Side-chain preferences of a minibinder for ribosomal protein uL22

The target, large ribosomal subunit protein uL22 from an unclassified Planctomycetota bacterium: MGYRASHQYARISPRKAGLVMSMIRGMPLEEALRVLDFSPRRAAKLVARVLRSAMANADEQEADLELLYVADARADQGPALRRMTPRARGSADVRRRPTCHLMVELEEAED

The starting 70-residue minibinder: PRIKSLDELVDFAKDLANPGNPIPFPSKEEMIDIFKRTYEFSKKHGIPFMIANYVLSDEEFEELIKRLEQ

The site centres on a nonpolar patch formed by target Leu19, Val20, Met23, Met27, Pro28, Val35 and Phe38. It extends to Leu67, Tyr69 and Ala109, and is bordered by charged Arg25, Glu31, Arg34 and Arg41. The binder covers it mainly with helix 2 and the flanking loops. All structures and outcomes here are computed rather than measured, so every statement about binding is a prediction. Each variant is made from, and compared with, the best design so far, called the working design.

1. P26A ranks about the same as the starting design. The binder's loop proline rests against target Phe38, whereas alanine makes no lasting contact, which suggests that this packing contributes little.

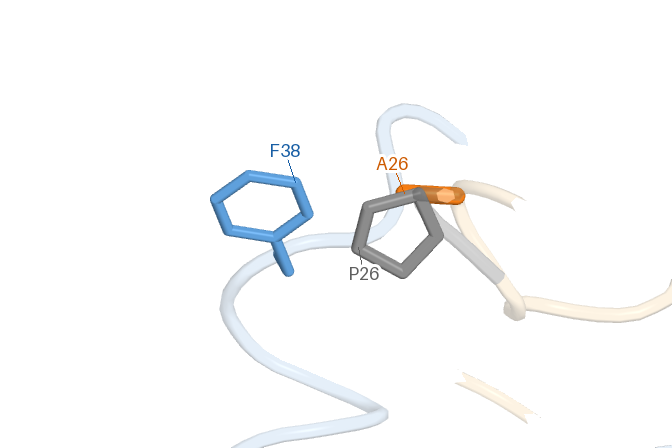
P26A beside target Phe38, with the old side chain in gray, the new in orange and target residues in blue. Only one of the repeated predictions is pictured each time, with dashes for its possible hydrogen bonds; the text follows the consensus of the predictions, so the two can differ.

2. P22R, R37E, H45K and A52G together rank far worse. Originally, binder Pro22 meets target Leu19, Arg37 pairs with target Glu31, and His45 and Ala52 hydrogen-bond to the target backbone. The variant cannot be placed reliably, so repulsion between the new glutamate and target Glu31 is only one possible cause.

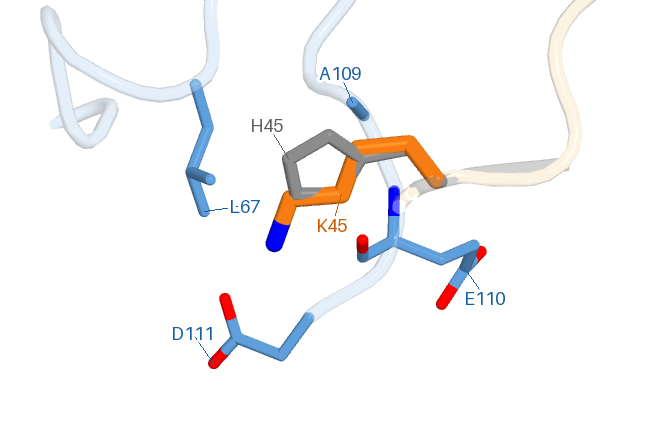
H45K overlaid on the earlier pose, near target Leu67, Ala109, Glu110 and Asp111.

3. P19W leaves the ranking essentially unchanged. The loop proline only grazes target Arg41, while tryptophan makes a backbone hydrogen bond to it. Binder Pro24 also gains contact with that arginine, and binder Glu30 and Asp33 form salt bridges with target Arg34. These additions bring no evident benefit, and proline stays.

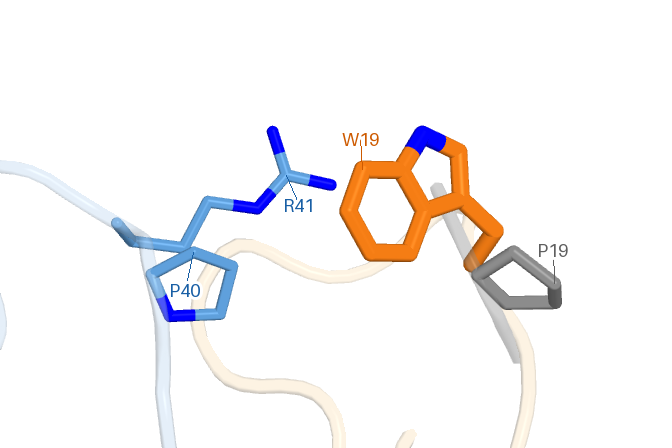
P19W with target Pro40 and Arg41.

4. With N53W, the design is predicted to bind more weakly. Tryptophan still lies against target Arg25 but loses the loop asparagine's hydrogen bond to it, and binder Ile23 loses contact with target Met23. Arginine donates hydrogen bonds, so a compact acceptor probably suits this position.

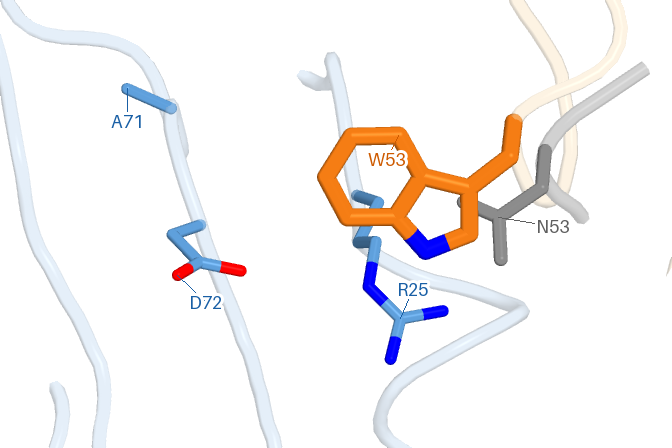
N53W with target Arg25, Ala71 and Asp72.

5. Combining P26V, R37Q, T38E and N53W ranks far worse, and no dependable pose emerges. The substitutions remove the side chains that bond to target Glu31 and Arg25, and put a charge where binder Thr38 meets nonpolar target Met27 and Pro28. Any of these could contribute.

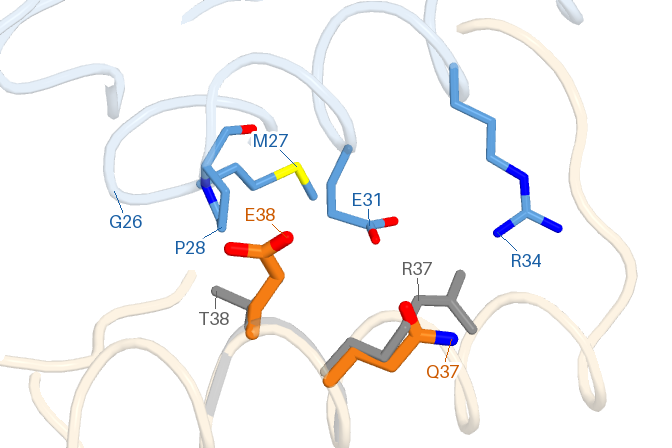
T38E and R37Q overlaid on the earlier pose, near target Met27, Pro28, Glu31 and Arg34.

6. The modelled interface improves with P24Q. The loop proline only brushes target Ser39 and Arg41, whereas glutamine packs against target Pro40. Longer reach or a freer backbone may explain the gain, and this variant becomes the working design.

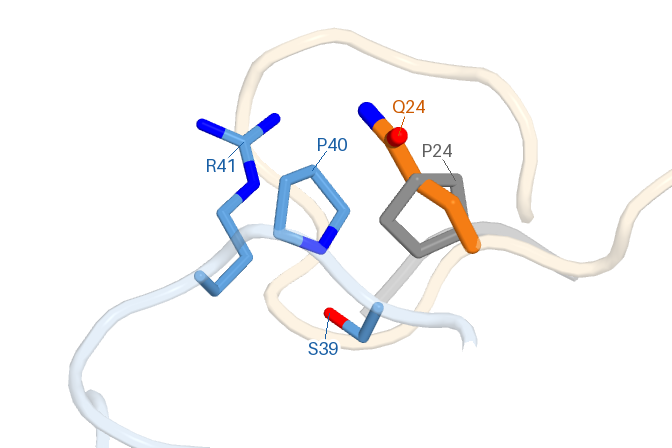
P24Q with target Ser39, Pro40 and Arg41.

7. N21Q makes no appreciable difference and is not retained. Both residues bond to target Arg41 through the binder's loop backbone, an interaction that plausibly depends little on side-chain length.

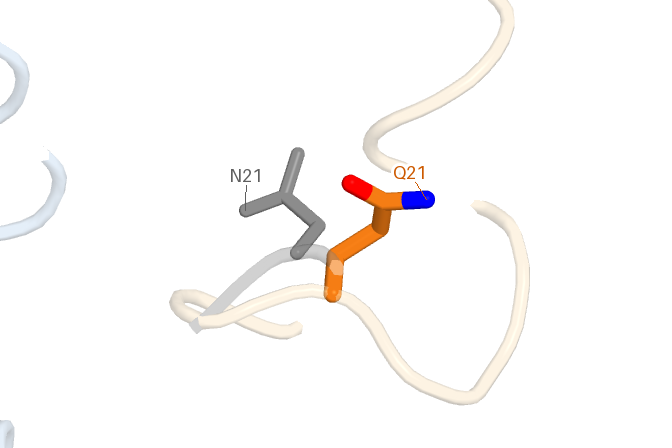
N21Q, with no target residue close enough to be drawn.

8. The variant carrying Q24V, P26I, M50Y and N53Q ranks worse. Binder Val24 meets target Met23 instead of Pro40, Ile26 leaves target Phe38, and Gln53 touches target Arg25 without a hydrogen bond. Binder Tyr50 gains packing on target Arg25 and Gly26, but binder Ile23 and Phe25 lose contacts with the nonpolar patch. The losses seem to outweigh the gains, though no substitution is isolated.

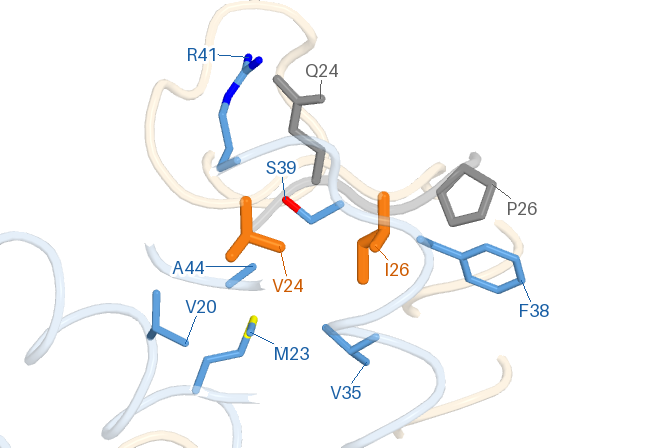
Q24V and P26I with target Met23, Val35, Phe38 and Arg41.

9. Under N18T, S42E, I51N and N53T, the modelled interface deteriorates sharply. Binder position 51 trades packing on target Met23 for a hydrogen bond to target Arg25, which position 53 gives up. Binder Glu42 skims target Gly26 and Met27, and position 18 still has no steady contact. Lost nonpolar packing and a poorly accommodated charge are both plausible causes.

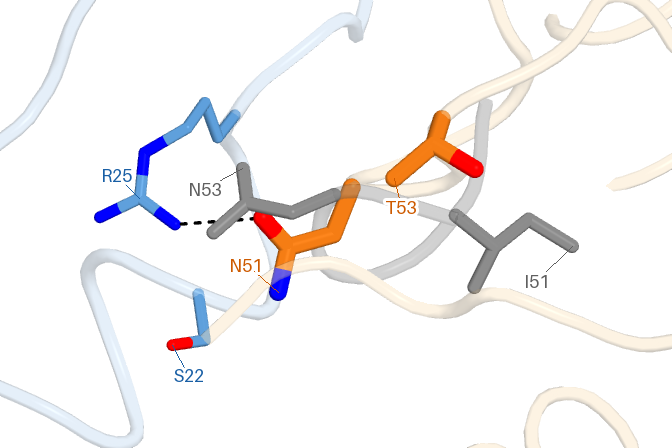
I51N and N53T near target Ser22 and Arg25, with the old binder overlaid on the new pose.

10. Q24P, S42R, M50F and K66R jointly weaken predicted binding. Binder Arg42 bonds to the backbone of target Gly26, Phe50 covers target Arg25 and Gly26, and position 66 in helix 3 remains off the interface. The decline may reflect what disappears, including packing on target Pro40 and the hydrogen bond from binder Asn53 to target Arg25.

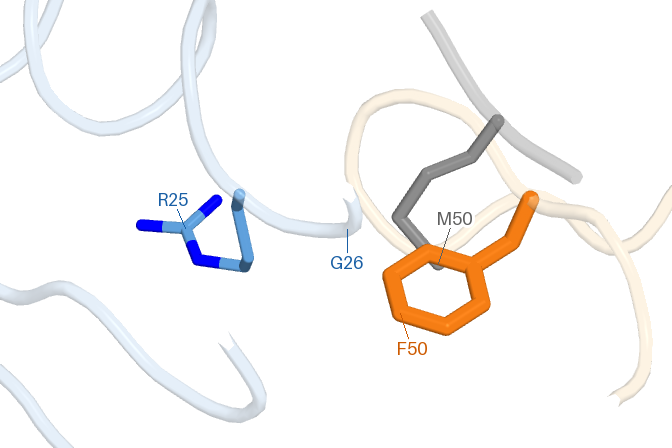
M50F with target Arg25 and Gly26.

11. The G20E variant is predicted to bind more tightly. The loop glycine has no steady partner, while glutamate forms a salt bridge with target Arg15. This charge pairing appears to outweigh the lost contact between binder Ile23 and target Val20, and G20E joins P24Q in the working design.

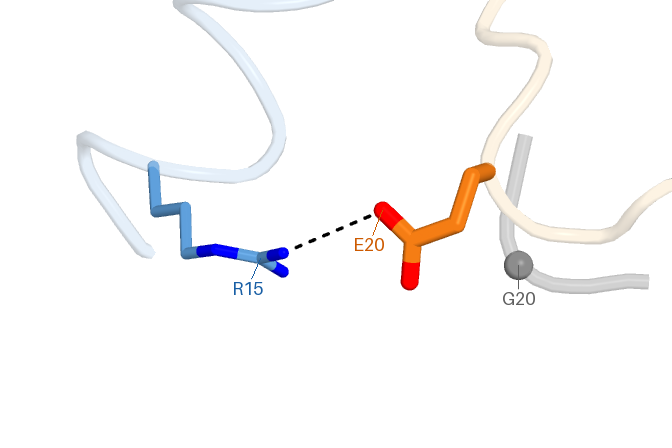
G20E with target Arg15.

12. S42M ranks far worse. The helix 2 serine scarcely reaches target Gly26, whereas methionine contacts target Gly26, Met27, Pro28 and Tyr69. The added contacts do not explain the result. Space may be limited here, a reading consistent with the poorer variants containing glutamate or arginine at this position.

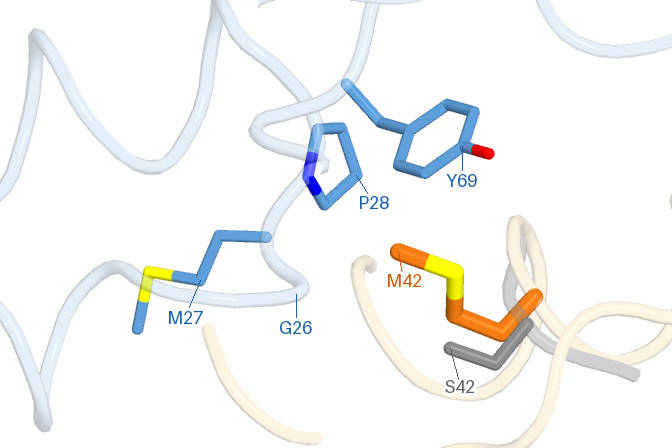
S42M with target Gly26, Met27, Pro28 and Tyr69.

13. With N21A, I23T, I47Y and N53F, predicted binding is much weaker, and the binder's placement becomes uncertain. In the working design, binder Ile23 sits on target Met23 and Val35, Ile47 meets target Tyr69, and Asn53 bonds to target Arg25. Added polarity at the first, bulk at the second or a missing acceptor at the third could each be responsible.

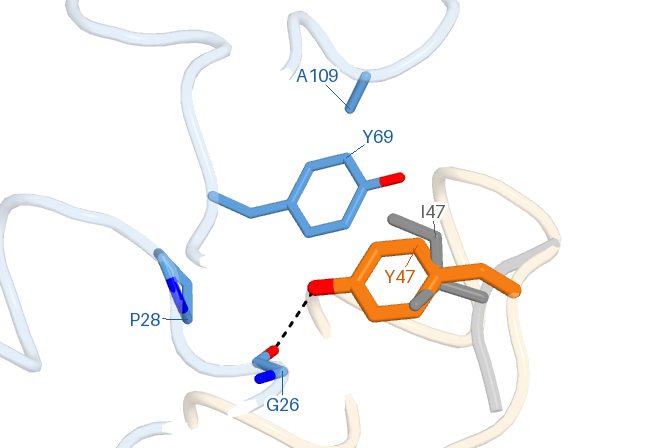
I47Y with target Gly26, Pro28, Tyr69 and Ala109.

14. The modelled interface deteriorates with H45V. Valine preserves the helix 2 contact with target Ala109 but cannot reproduce histidine's hydrogen bond to the backbone of target Glu110. That bond probably helps secure this end of the helix.

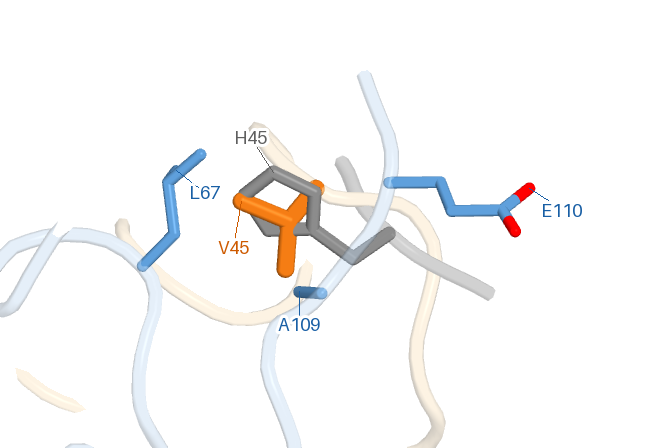
H45V with target Leu67, Ala109 and Glu110.

15. P22N, I34Y, H45K and A52L give a variant that ranks far worse and has no trustworthy pose. It replaces binder Pro22, which lies on target Leu19, Val20 and Met23, and Ile34, which meets target Val35, along with the hydrogen-bonding histidine. Their separate effects cannot be resolved.

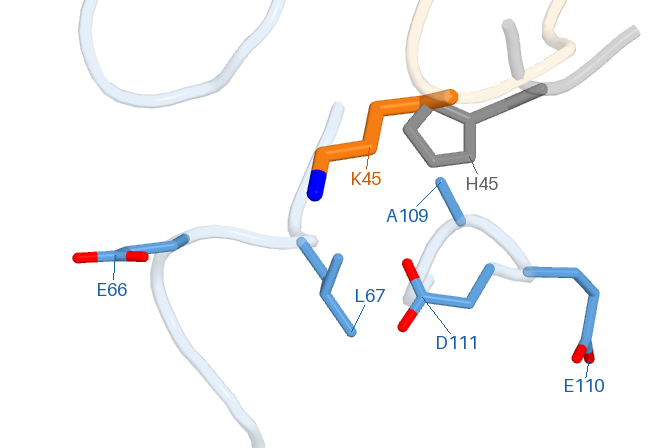
H45K with target Glu66, Leu67, Ala109, Glu110 and Asp111.

16. A17V, N21S, I47L and F61Y together rank better, and all are carried forward. Binder Ser21 keeps the backbone bond to target Arg41, Leu47 still meets target Tyr69, and loop position 17 and helix 3 position 61 make no steady target contact. Binder Pro19 gains a backbone bond to target Arg41, while binder Glu30 and Asp33 pair with target Arg34. Similar gains leave variant 3 level, so the contacts do not fully explain the improvement.

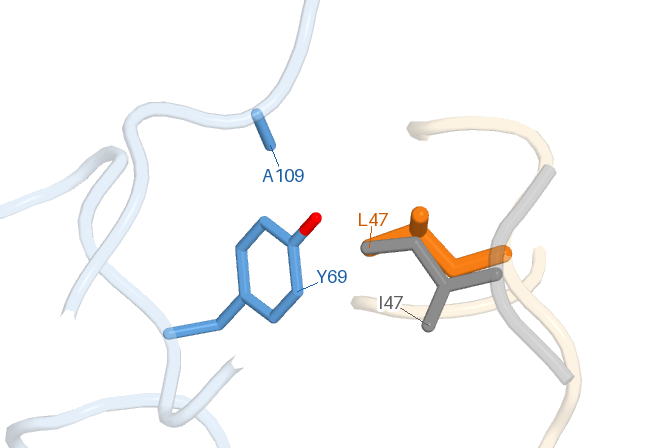
I47L with target Tyr69 and Ala109.

17. The F41M variant is predicted to bind far more weakly. In helix 2, binder Phe41 nestles among target Pro28, Leu67, Tyr69 and Ala109, whereas with methionine no reliable pose is found. A slender, flexible side chain probably cannot fill this pocket as the aromatic ring does.

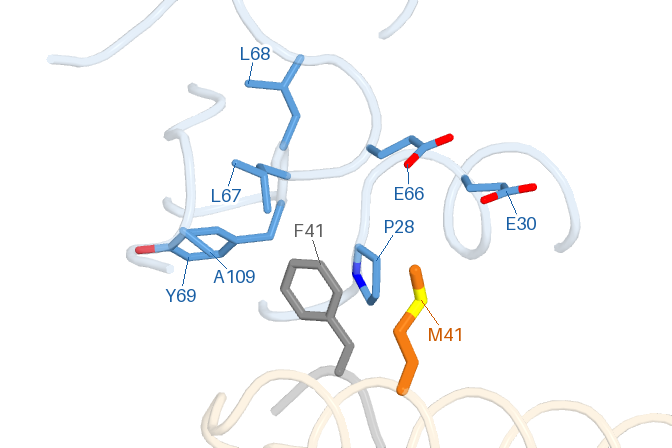
F41M overlaid on the earlier pose, near target Pro28, Leu67, Tyr69 and Ala109.

The best design overall is variant 16, which carries A17V, G20E, N21S, P24Q, I47L and F61Y. It ranks far better than the start, and its interface is predicted with confidence.

Its sequence: PRIKSLDELVDFAKDLVNPESPIQFPSKEEMIDIFKRTYEFSKKHGLPFMIANYVLSDEEYEELIKRLEQ

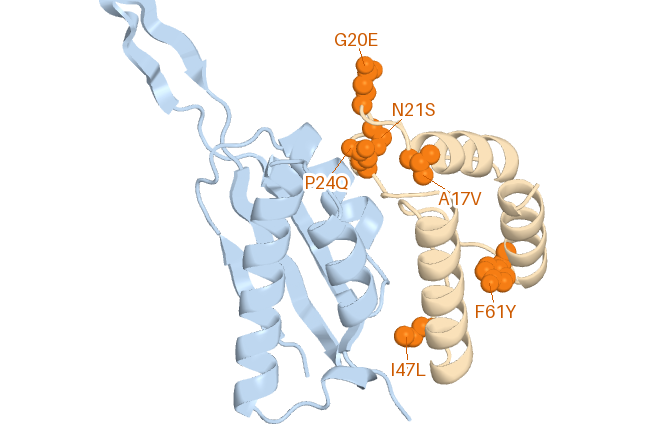
The final complex, with the target pale blue, the binder pale orange and side chains that differ from the start as orange spheres.

Against this target, the predictions favor a nonpolar core with specific polar contacts around it. Binder Phe12, Leu16, Pro22, Ile23, Phe25, Ile34, Thr38 and Ile51 cover the patch around target Met23 and Val35, although none is tested alone. The clearest preferences lie in helix 2: aromatic Phe41 for the pocket beside target Tyr69, small Ser42 next to it, and His45 to bond with the backbone of target Glu110.

At the rim, the predictions favor asparagine at binder position 53 for target Arg25, glutamine at 24 for target Pro40, and glutamate at 20, although its salt bridge to target Arg15 is not among the final design's contacts. Binder position 21 acts through its backbone and accepts several polar side chains, while 26 tolerates alanine. The models disfavor bulk at binder position 42, replacing the ring at 41 with methionine, and losing the hydrogen bonds at 45 or 53. Combined substitutions also suggest, less securely, avoiding added polarity or charge over the nonpolar patch.